# Mutating a nanobody against a DUF2249 domain

The target was a DUF2249 domain-containing protein from Bacillota.

Target sequence, possibly a single domain: MELDNRGLEPPEPMVRILTALKHLGDGEYILAHNDREPMFLYPRLDEMGYVYRAELQEDGSCLIAIRKPHGGETRP

Starting nanobody, numbered sequentially along the chain: QVQLQESGGGLVQPGGSLRLSCAASGSSFSMNNFGWYRQVPGKERELVATISSRGGTEFADSARGRFTISRGNAKNTVYLQMNNLKPEDTAVYYCWSRPRGSFGPGTWGQGTQVTVSS

Predicted starting complex, target first:
Amino acid sequence: MELDNRGLEPPEPMVRILTALKHLGDGEYILAHNDREPMFLYPRLDEMGYVYRAELQEDGSCLIAIRKPHGGETRP
Amino acid sequence: QVQLQESGGGLVQPGGSLRLSCAASGSSFSMNNFGWYRQVPGKERELVATISSRGGTEFADSARGRFTISRGNAKNTVYLQMNNLKPEDTAVYYCWSRPRGSFGPGTWGQGTQVTVSS
Repeated sequence: MELDNRGLEPPEPMVRILTALKHLGDGEYILAHNDREPMFLYPRLDEMGYVYRAELQEDGSCLIAIRKPHGGETRP
Repeated sequence: QVQLQESGGGLVQPGGSLRLSCAASGSSFSMNNFGWYRQVPGKERELVATISSRGGTEFADSARGRFTISRGNAKNTVYLQMNNLKPEDTAVYYCWSRPRGSFGPGTWGQGTQVTVSS
């Protein structure tokens, strides 16, 4: 699932991502494009057991990929 | 995998200052992004400040102008300098970290208690 959150005011990008995560199945992922890295979201992702990767783009925006963990990716 | 240990918390009067430290071990410090978060019982952890592996910093509105964040690369430690502390800053403060550019969860320290009370 792809989300374009650029131009949205906080907390809307976080709300959209969290809503999409409610429907995320095994083997699926969210790709969100945000104006900046969503640092406010990380405690919730960590608590919920998701894994993620953020990539800063040349124009200063950020792509965030979020999915359920594969074996061995969760905290011990 | 990085291990994080916070220190520097304590009891302080309103208007006072504290310096928190987050010592990192077991990873390449220079490749990691770091953040300070805080949590009041019954509430979710909230962002306080971040410092990227490239040195960029960001602050929550509640911290902007009163707190600074820095990296001591020689000591593999990230610092949060908190000035002009207020009772609403009372919380457990957690260090968070992740390597840049990889999939995975964040790593959290155990937390350090900061109490601002007269």

None of these binders was made or tested, and all structures and binding effects are predictions.

## Variant 1

S53T+S102Y+G104S was predicted to enhance affinity and became the baseline. The contacts did not explain why. T53 in CDR2 made no steady contact, and Y102 in CDR3 only grazed the target's Y52 and R53, as serine had. S104 kept glycine's backbone-to-backbone hydrogen bond with target Y52, while the binder's W96 lost its own hydrogen bond to that residue. Serine may have stiffened the loop against the target's strand, but no mutation was isolated.

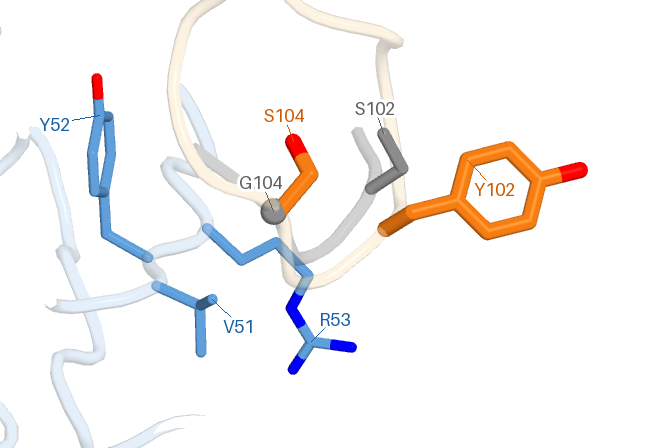
G104S and S102Y near target V51, Y52 and R53, with old side chains gray, new ones orange and target residues blue. Dashes in these pictures mark polar contacts in a single prediction; the text follows the consensus of the predictions, so the two can differ.

## Variant 2

For N33P+R98E+Y102R+F103W, the predicted call was much worse, and the baseline stayed. The variant could not be placed reliably on the target. In the baseline, CDR3's R98 lay against target Y52 and hydrogen-bonded to its backbone, while F103 covered a strand surface formed by target V51, Y52, R53, A65 and R67. Glutamate cannot donate arginine's hydrogen bond, though proline in CDR1 could also have been at fault.

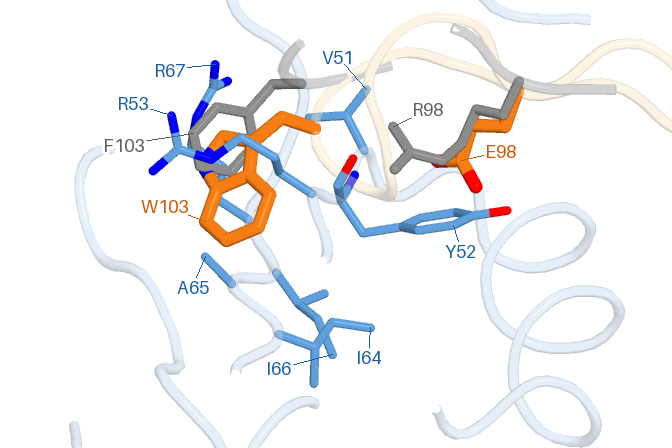
F103W and R98E, overlaid on the earlier pose, near target V51, Y52, R53, A65 and R67.

## Variant 3

With N33K+Y102I+F103W in place, the binder was predicted to fall far short of the baseline, so the set was dropped. Yet the contacts looked attractive. K33 in CDR1 reached target M39 and formed a salt bridge with E37, where asparagine had made no steady contact. W103 kept phenylalanine's partners and added target I66, while I102 remained peripheral. The binder's Q1 also met target P76. Nothing in these contacts accounted for the drop.

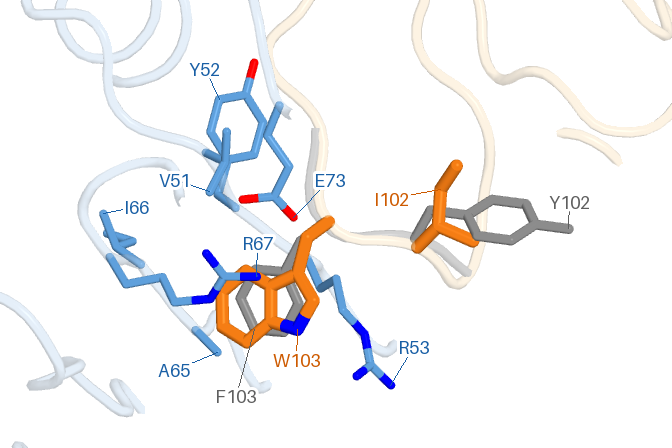
F103W and Y102I beside target V51, Y52, R53, A65, I66 and R67.

## Variant 4

S104V+P105S+G106Y was likely a major setback for binding and was not kept. No dependable pose emerged. This stretch of CDR3 had gripped the target through its main chain, S104 bonding to target Y52 and G106 to D46 and Y52, with P105 making only glancing contact between them. Tyrosine may simply not have fitted where glycine let the backbone approach so closely.

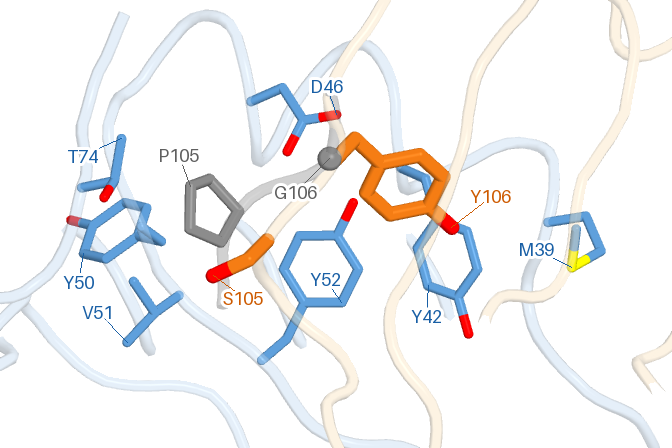
P105S and G106Y, overlaid on the earlier pose, near target Y42, D46, Y50, V51 and Y52.

## Variant 5

I'd call R98Y+F103W+P105R a predicted loser for binding, and the baseline stood. Y98 preserved arginine's interactions with target Y52 and added a hydrogen bond to the backbone of A54. W103 again reached target I66, and R105 replaced proline's light contacts with a hydrogen bond to the backbone of target G49. The added bonds did not explain the result, although a new hydrogen bond often gains little when it replaces one to water.

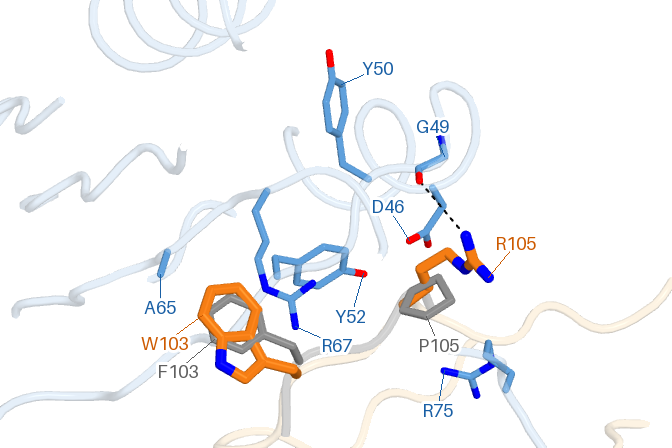
F103W and P105R near target D46, G49, Y52, A65 and R67.

## Variant 6

When W96L+G101R+F103W was applied, modelled binding weakened sharply, so it was set aside. The binding mode became uncertain. The binder's W96 had nestled against M39 and Y42 in the target's helical region while hydrogen-bonding to D46. Leucine offers less surface and no side-chain donor, which could have cost both roles. G101 had only brushed target R53, but arginine there may have introduced charge repulsion.

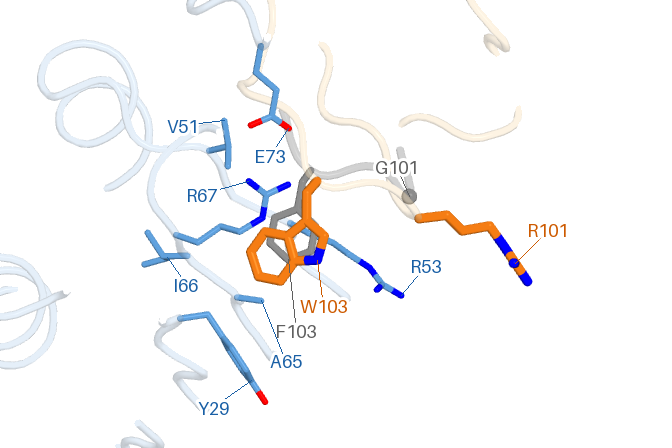
F103W and G101R near target V51, R53, A65, I66 and R67.

## Variant 7

R98W+Y102R+F103L+P105L was predicted to reduce affinity greatly and went no further. With no trustworthy pose, I could only reason from the old contacts. Leucine at 103 would cover less of the target's strands than phenylalanine had, and a rigid tryptophan at 98 might not reproduce arginine's fit against target Y52. The other mutations altered positions with only marginal contact.

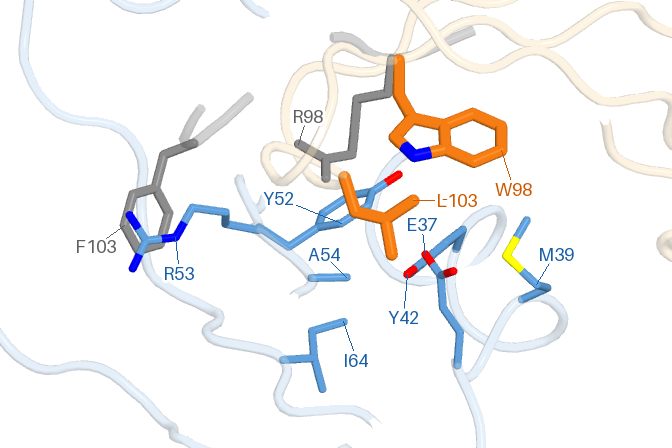
F103L and R98W, overlaid on the earlier pose, near target Y42, Y52, R53 and A54.

## Variant 8

For Y102F+F103H+S104G+P105I, the computed verdict was much worse, leaving the baseline unchanged. The complex was again poorly defined. Histidine put a smaller, more polar ring where F103 had covered target V51 and A65. Removing serine and proline together may also have loosened the segment bonded to target Y52, although glycine at 104 had supported that bond in the starting design.

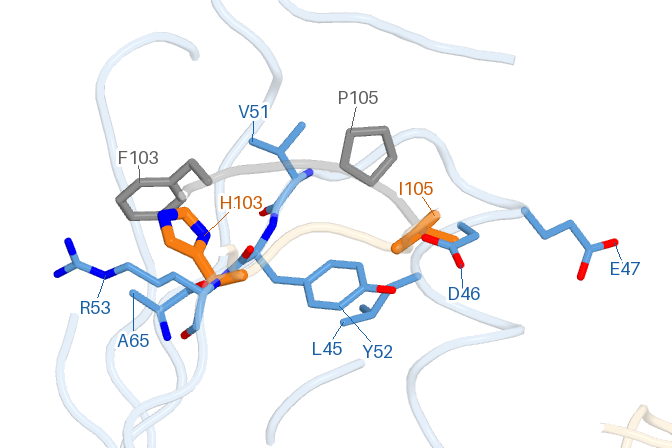
F103H and P105I, overlaid on the earlier pose, near target D46, V51, Y52, R53 and A65.

## Variant 9

Carrying W96F+R98I+G101Y+S104W, the binder was expected to underperform the baseline badly, and the set was discarded. Its position on the target was unresolved. Phenylalanine at 96 kept an aromatic ring but lacked the indole NH suited to target D46, and isoleucine at 98 could not offer a side-chain bond to the Y52 backbone. Large rings at 101 and 104 may have crowded the loop as well.

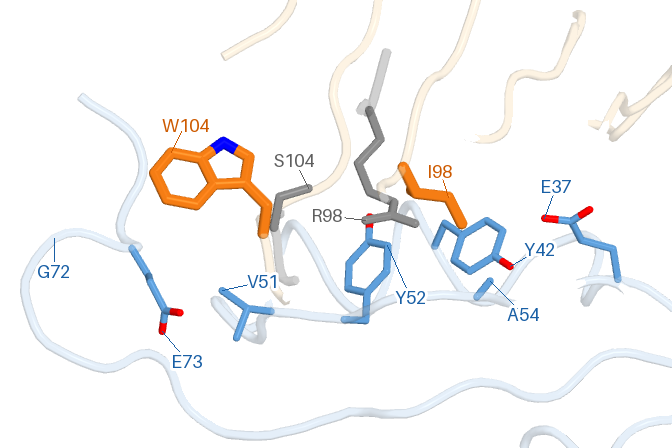
R98I and S104W near target E37, Y42, V51, Y52 and A54.

## Variant 10

T50L+Y102I+F103Y+G106A was likely a severe setback for binding and was not adopted. It yielded no credible pose. T50 in CDR2 had touched target M39, and leucine would need more room there. Tyrosine at 103 brought a hydroxyl to a packing site, while alanine added a methyl group where G106 had approached target D46 and Y52. Any of these could have disturbed the fit.

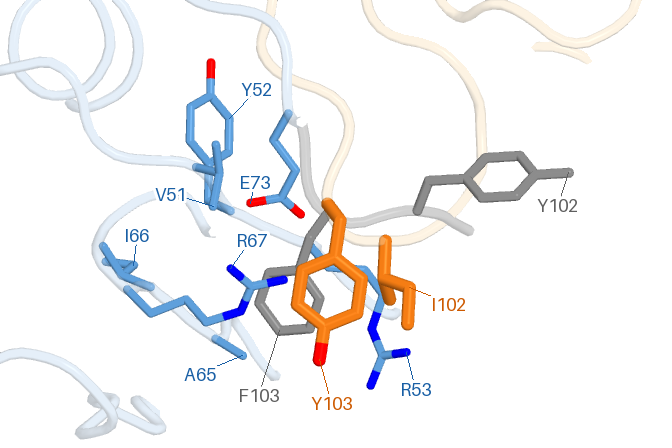
F103Y and Y102I, overlaid on the earlier pose, near target V51, Y52, R53, A65 and R67.

## Variant 11

I'd call R98L+F103W+P105R neutral for predicted binding, so the baseline was retained. L98 still lay against target Y52 but gave up the backbone hydrogen bond. R105 also settled against Y52, and W103 extended to target I66. This differed from variant 5 only at position 98, so leucine fared better than tyrosine in this background. I inferred that fit there mattered more than hydrogen bonding.

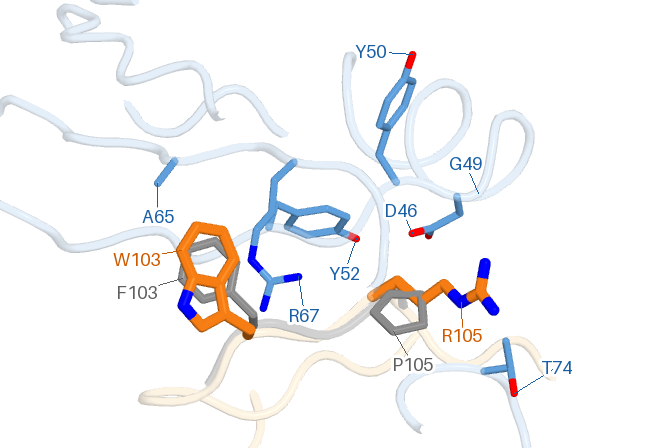
F103W and P105R near target D46, Y50, Y52, A65 and R67.

## Variant 12

With Y102I+F103W+P105R, modelled binding strengthened, and this became the new baseline. W103 spread across target V51, Y52, R53, A65, I66 and R67, a surface where a broad ring can cover both small hydrophobic residues and arginine stems. I102 stayed marginal, and R105 met the target's terminal P76.

Variant 3 shared Y102I+F103W and the same tryptophan contacts, but carried N33K instead of P105R. The larger ring alone therefore did not guarantee a gain, and the combination appeared to matter.

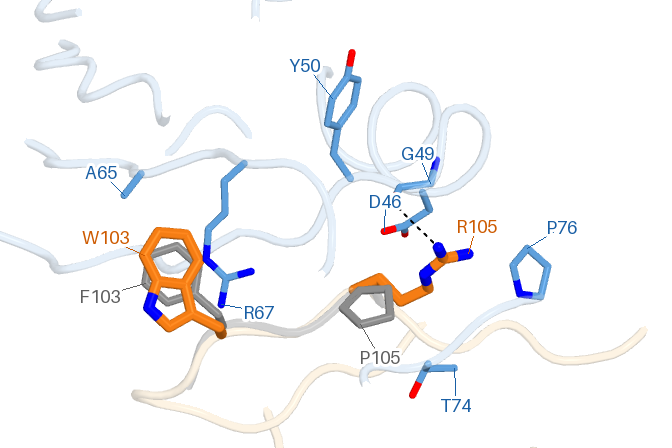
F103W and P105R near target A65, R67, T74 and P76.

## Variant 13

R98Y+I102P+S104G+R105A was predicted to be strongly affinity-reducing and was left behind. No convincing pose remained. Proline at 102 would restrict the backbone immediately before W103, while glycine would loosen it immediately after, possibly disturbing the hydrogen bond from 104 to target Y52. Alanine also removed the long side chain that had reached target P76.

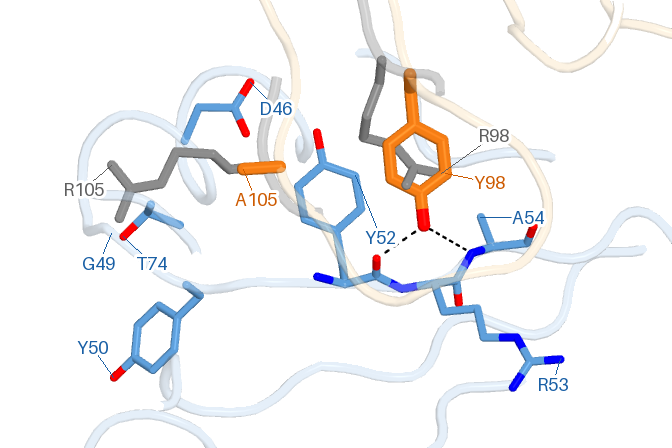
R98Y and R105A near target D46, Y52, R53, A54 and T74.

## Variant 14

For W103A+R105S+G106S, the predicted call was far worse, and the baseline held. The binder had no well-defined placement. Alanine stripped away the ring that had covered the target's strands, the most obvious suspect. However, the accompanying serines also shortened residue 105 and added a side chain at 106, next to target D46 and Y52, so the cost could not be apportioned.

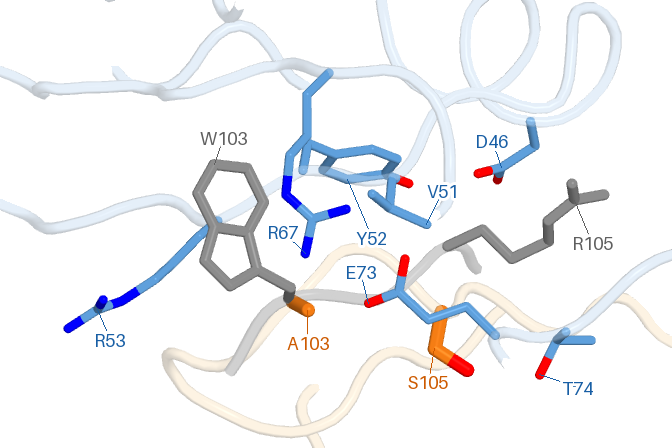
W103A and R105S, overlaid on the earlier pose, near target V51, Y52, R53, R67 and T74.

## Variant 15

With G101R+I102L+R105I in place, the binder was predicted to trail the baseline by a wide margin, and the set was dropped. R101 and L102 only skimmed the target, like their predecessors. I105 lay against target D46 and G49 instead of P76, and the binder's G106 lost its backbone hydrogen bond to target Y52. A branched side chain at 105 may have displaced the neighboring main chain.

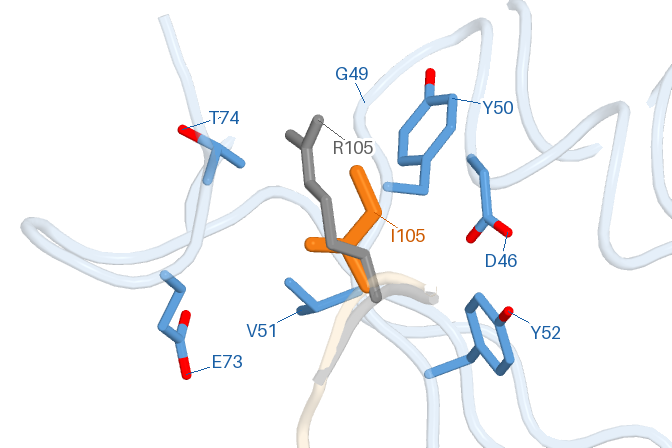
R105I near target D46, G49, Y50, V51 and Y52.

## Variant 16

W96Y+R98K+S104T was likely a large setback for binding and was not carried forward. Although each mutation was conservative, the pose became unreliable. Tyrosine would present its donor to target D46 from a different position than tryptophan, lysine lacks the flat guanidinium that can lie against target Y52, and threonine adds branching beside the backbone bond at 104. Similar chemistry apparently did not preserve the geometry.

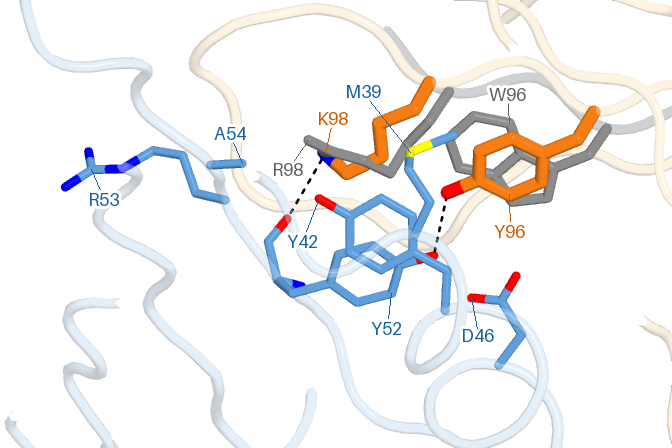
W96Y and R98K near target M39, Y42, D46 and Y52.

## Variant 17

I'd call T50N+R98N+G106A a heavy loser in predicted binding, and the baseline remained. No secure pose was found. The asparagines put short polar groups where T50 had met target M39 and R98 had met Y52, probably a poor match for those hydrophobic surfaces. As in variant 10, alanine may also have obstructed the backbone bonds made by G106.

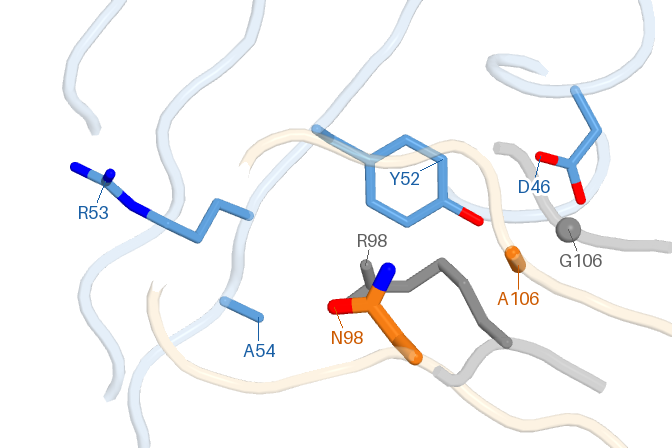
R98N and G106A near target D46, Y52, R53 and A54.

## Variant 18

When T50N+S104G+G106R was applied, expected binding weakened greatly, so it was not retained. The docking was again uncertain. Arginine demanded considerable space where G106 had bonded to target D46 and Y52, and any attraction to the aspartate evidently did not rescue the variant. Asparagine beside target M39 and renewed flexibility at 104 may have contributed.

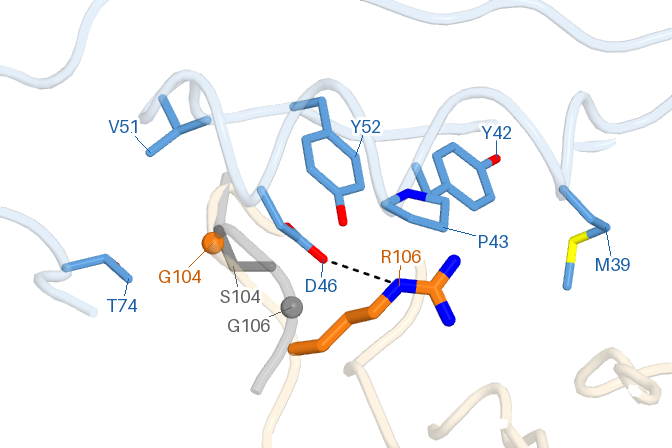
G106R and S104G near target Y42, P43, D46, V51 and Y52.

## Variant 19

S30R+N33K+R98L+P99R was predicted to enhance affinity and was adopted as the baseline. K33 formed a salt bridge with target E37 and lay against M39. L98 gave up arginine's hydrogen bond but touched both target Y42 and Y52, a suitable aromatic setting for leucine. R30 and R99 made no steady contact. The binder's unchanged R100, however, gained a salt bridge to E37, perhaps because losing proline freed the loop, while W108 lost some packing against target D46.

Both N33K and R98L had appeared in sets that brought no gain, so the credit belonged to this combination.

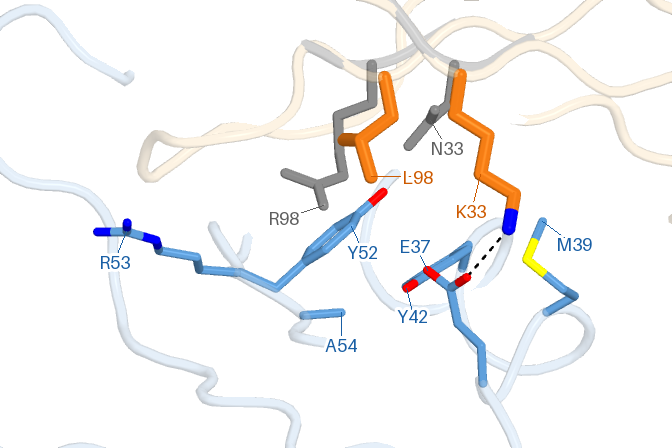
R98L and N33K near target E37, M39, Y42, Y52 and A54.

## What this target wants from a binder

Variant 19 was the best design overall, with a confidently modelled interface and far better predicted binding than the start. It carried S30R+N33K+S53T+R98L+P99R+S102I+F103W+G104S+P105R.

Final sequence: QVQLQESGGGLVQPGGSLRLSCAASGSSFRMNKFGWYRQVPGKERELVATISTRGGTEFADSARGRFTISRGNAKNTVYLQMNNLKPEDTAVYYCWSLRRGIWSRGTWGQGTQVTVSS

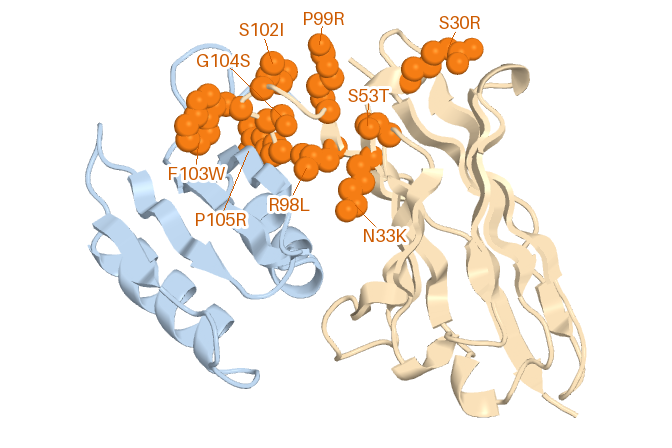
The final complex, with the target pale blue, the binder pale orange and side chains that differ from the start as orange spheres.

The predictions favored a CDR3 held against the target's strand at Y52, with backbone hydrogen bonds from G101 to target R53, S104 to Y52, and G106 to D46 and Y52. They favored a large, mostly nonpolar ring at 103, tryptophan or phenylalanine, over the patch around target V51 and A65. Leucine or arginine at 98 suited target Y52. Arginine at 105 belonged to the best designs, finally reaching target Y52, E73 and T74, though its partners varied.

On the target's helical region, the models favored keeping W96 against M39 and Y42, with its hydrogen bond to D46, and T50 beside M39. The unmutated framework supplied the rest: Y37, R45 and W108 around target P43, L47 against M39 and F40, and E44 paired with R44. Positive side chains at 33 and 100 complemented target E37.

The predictions argued against replacing W96, T50 or G106, putting a smaller or more polar residue at 103, or going larger than serine at 104. Every such variant lost a reliable pose, though always with other mutations present, so these remain cautions about combinations. Extra contacts were no assurance of better predicted binding, and the favored designs added them while keeping the CDR3 backbone bonded to target Y52 and D46.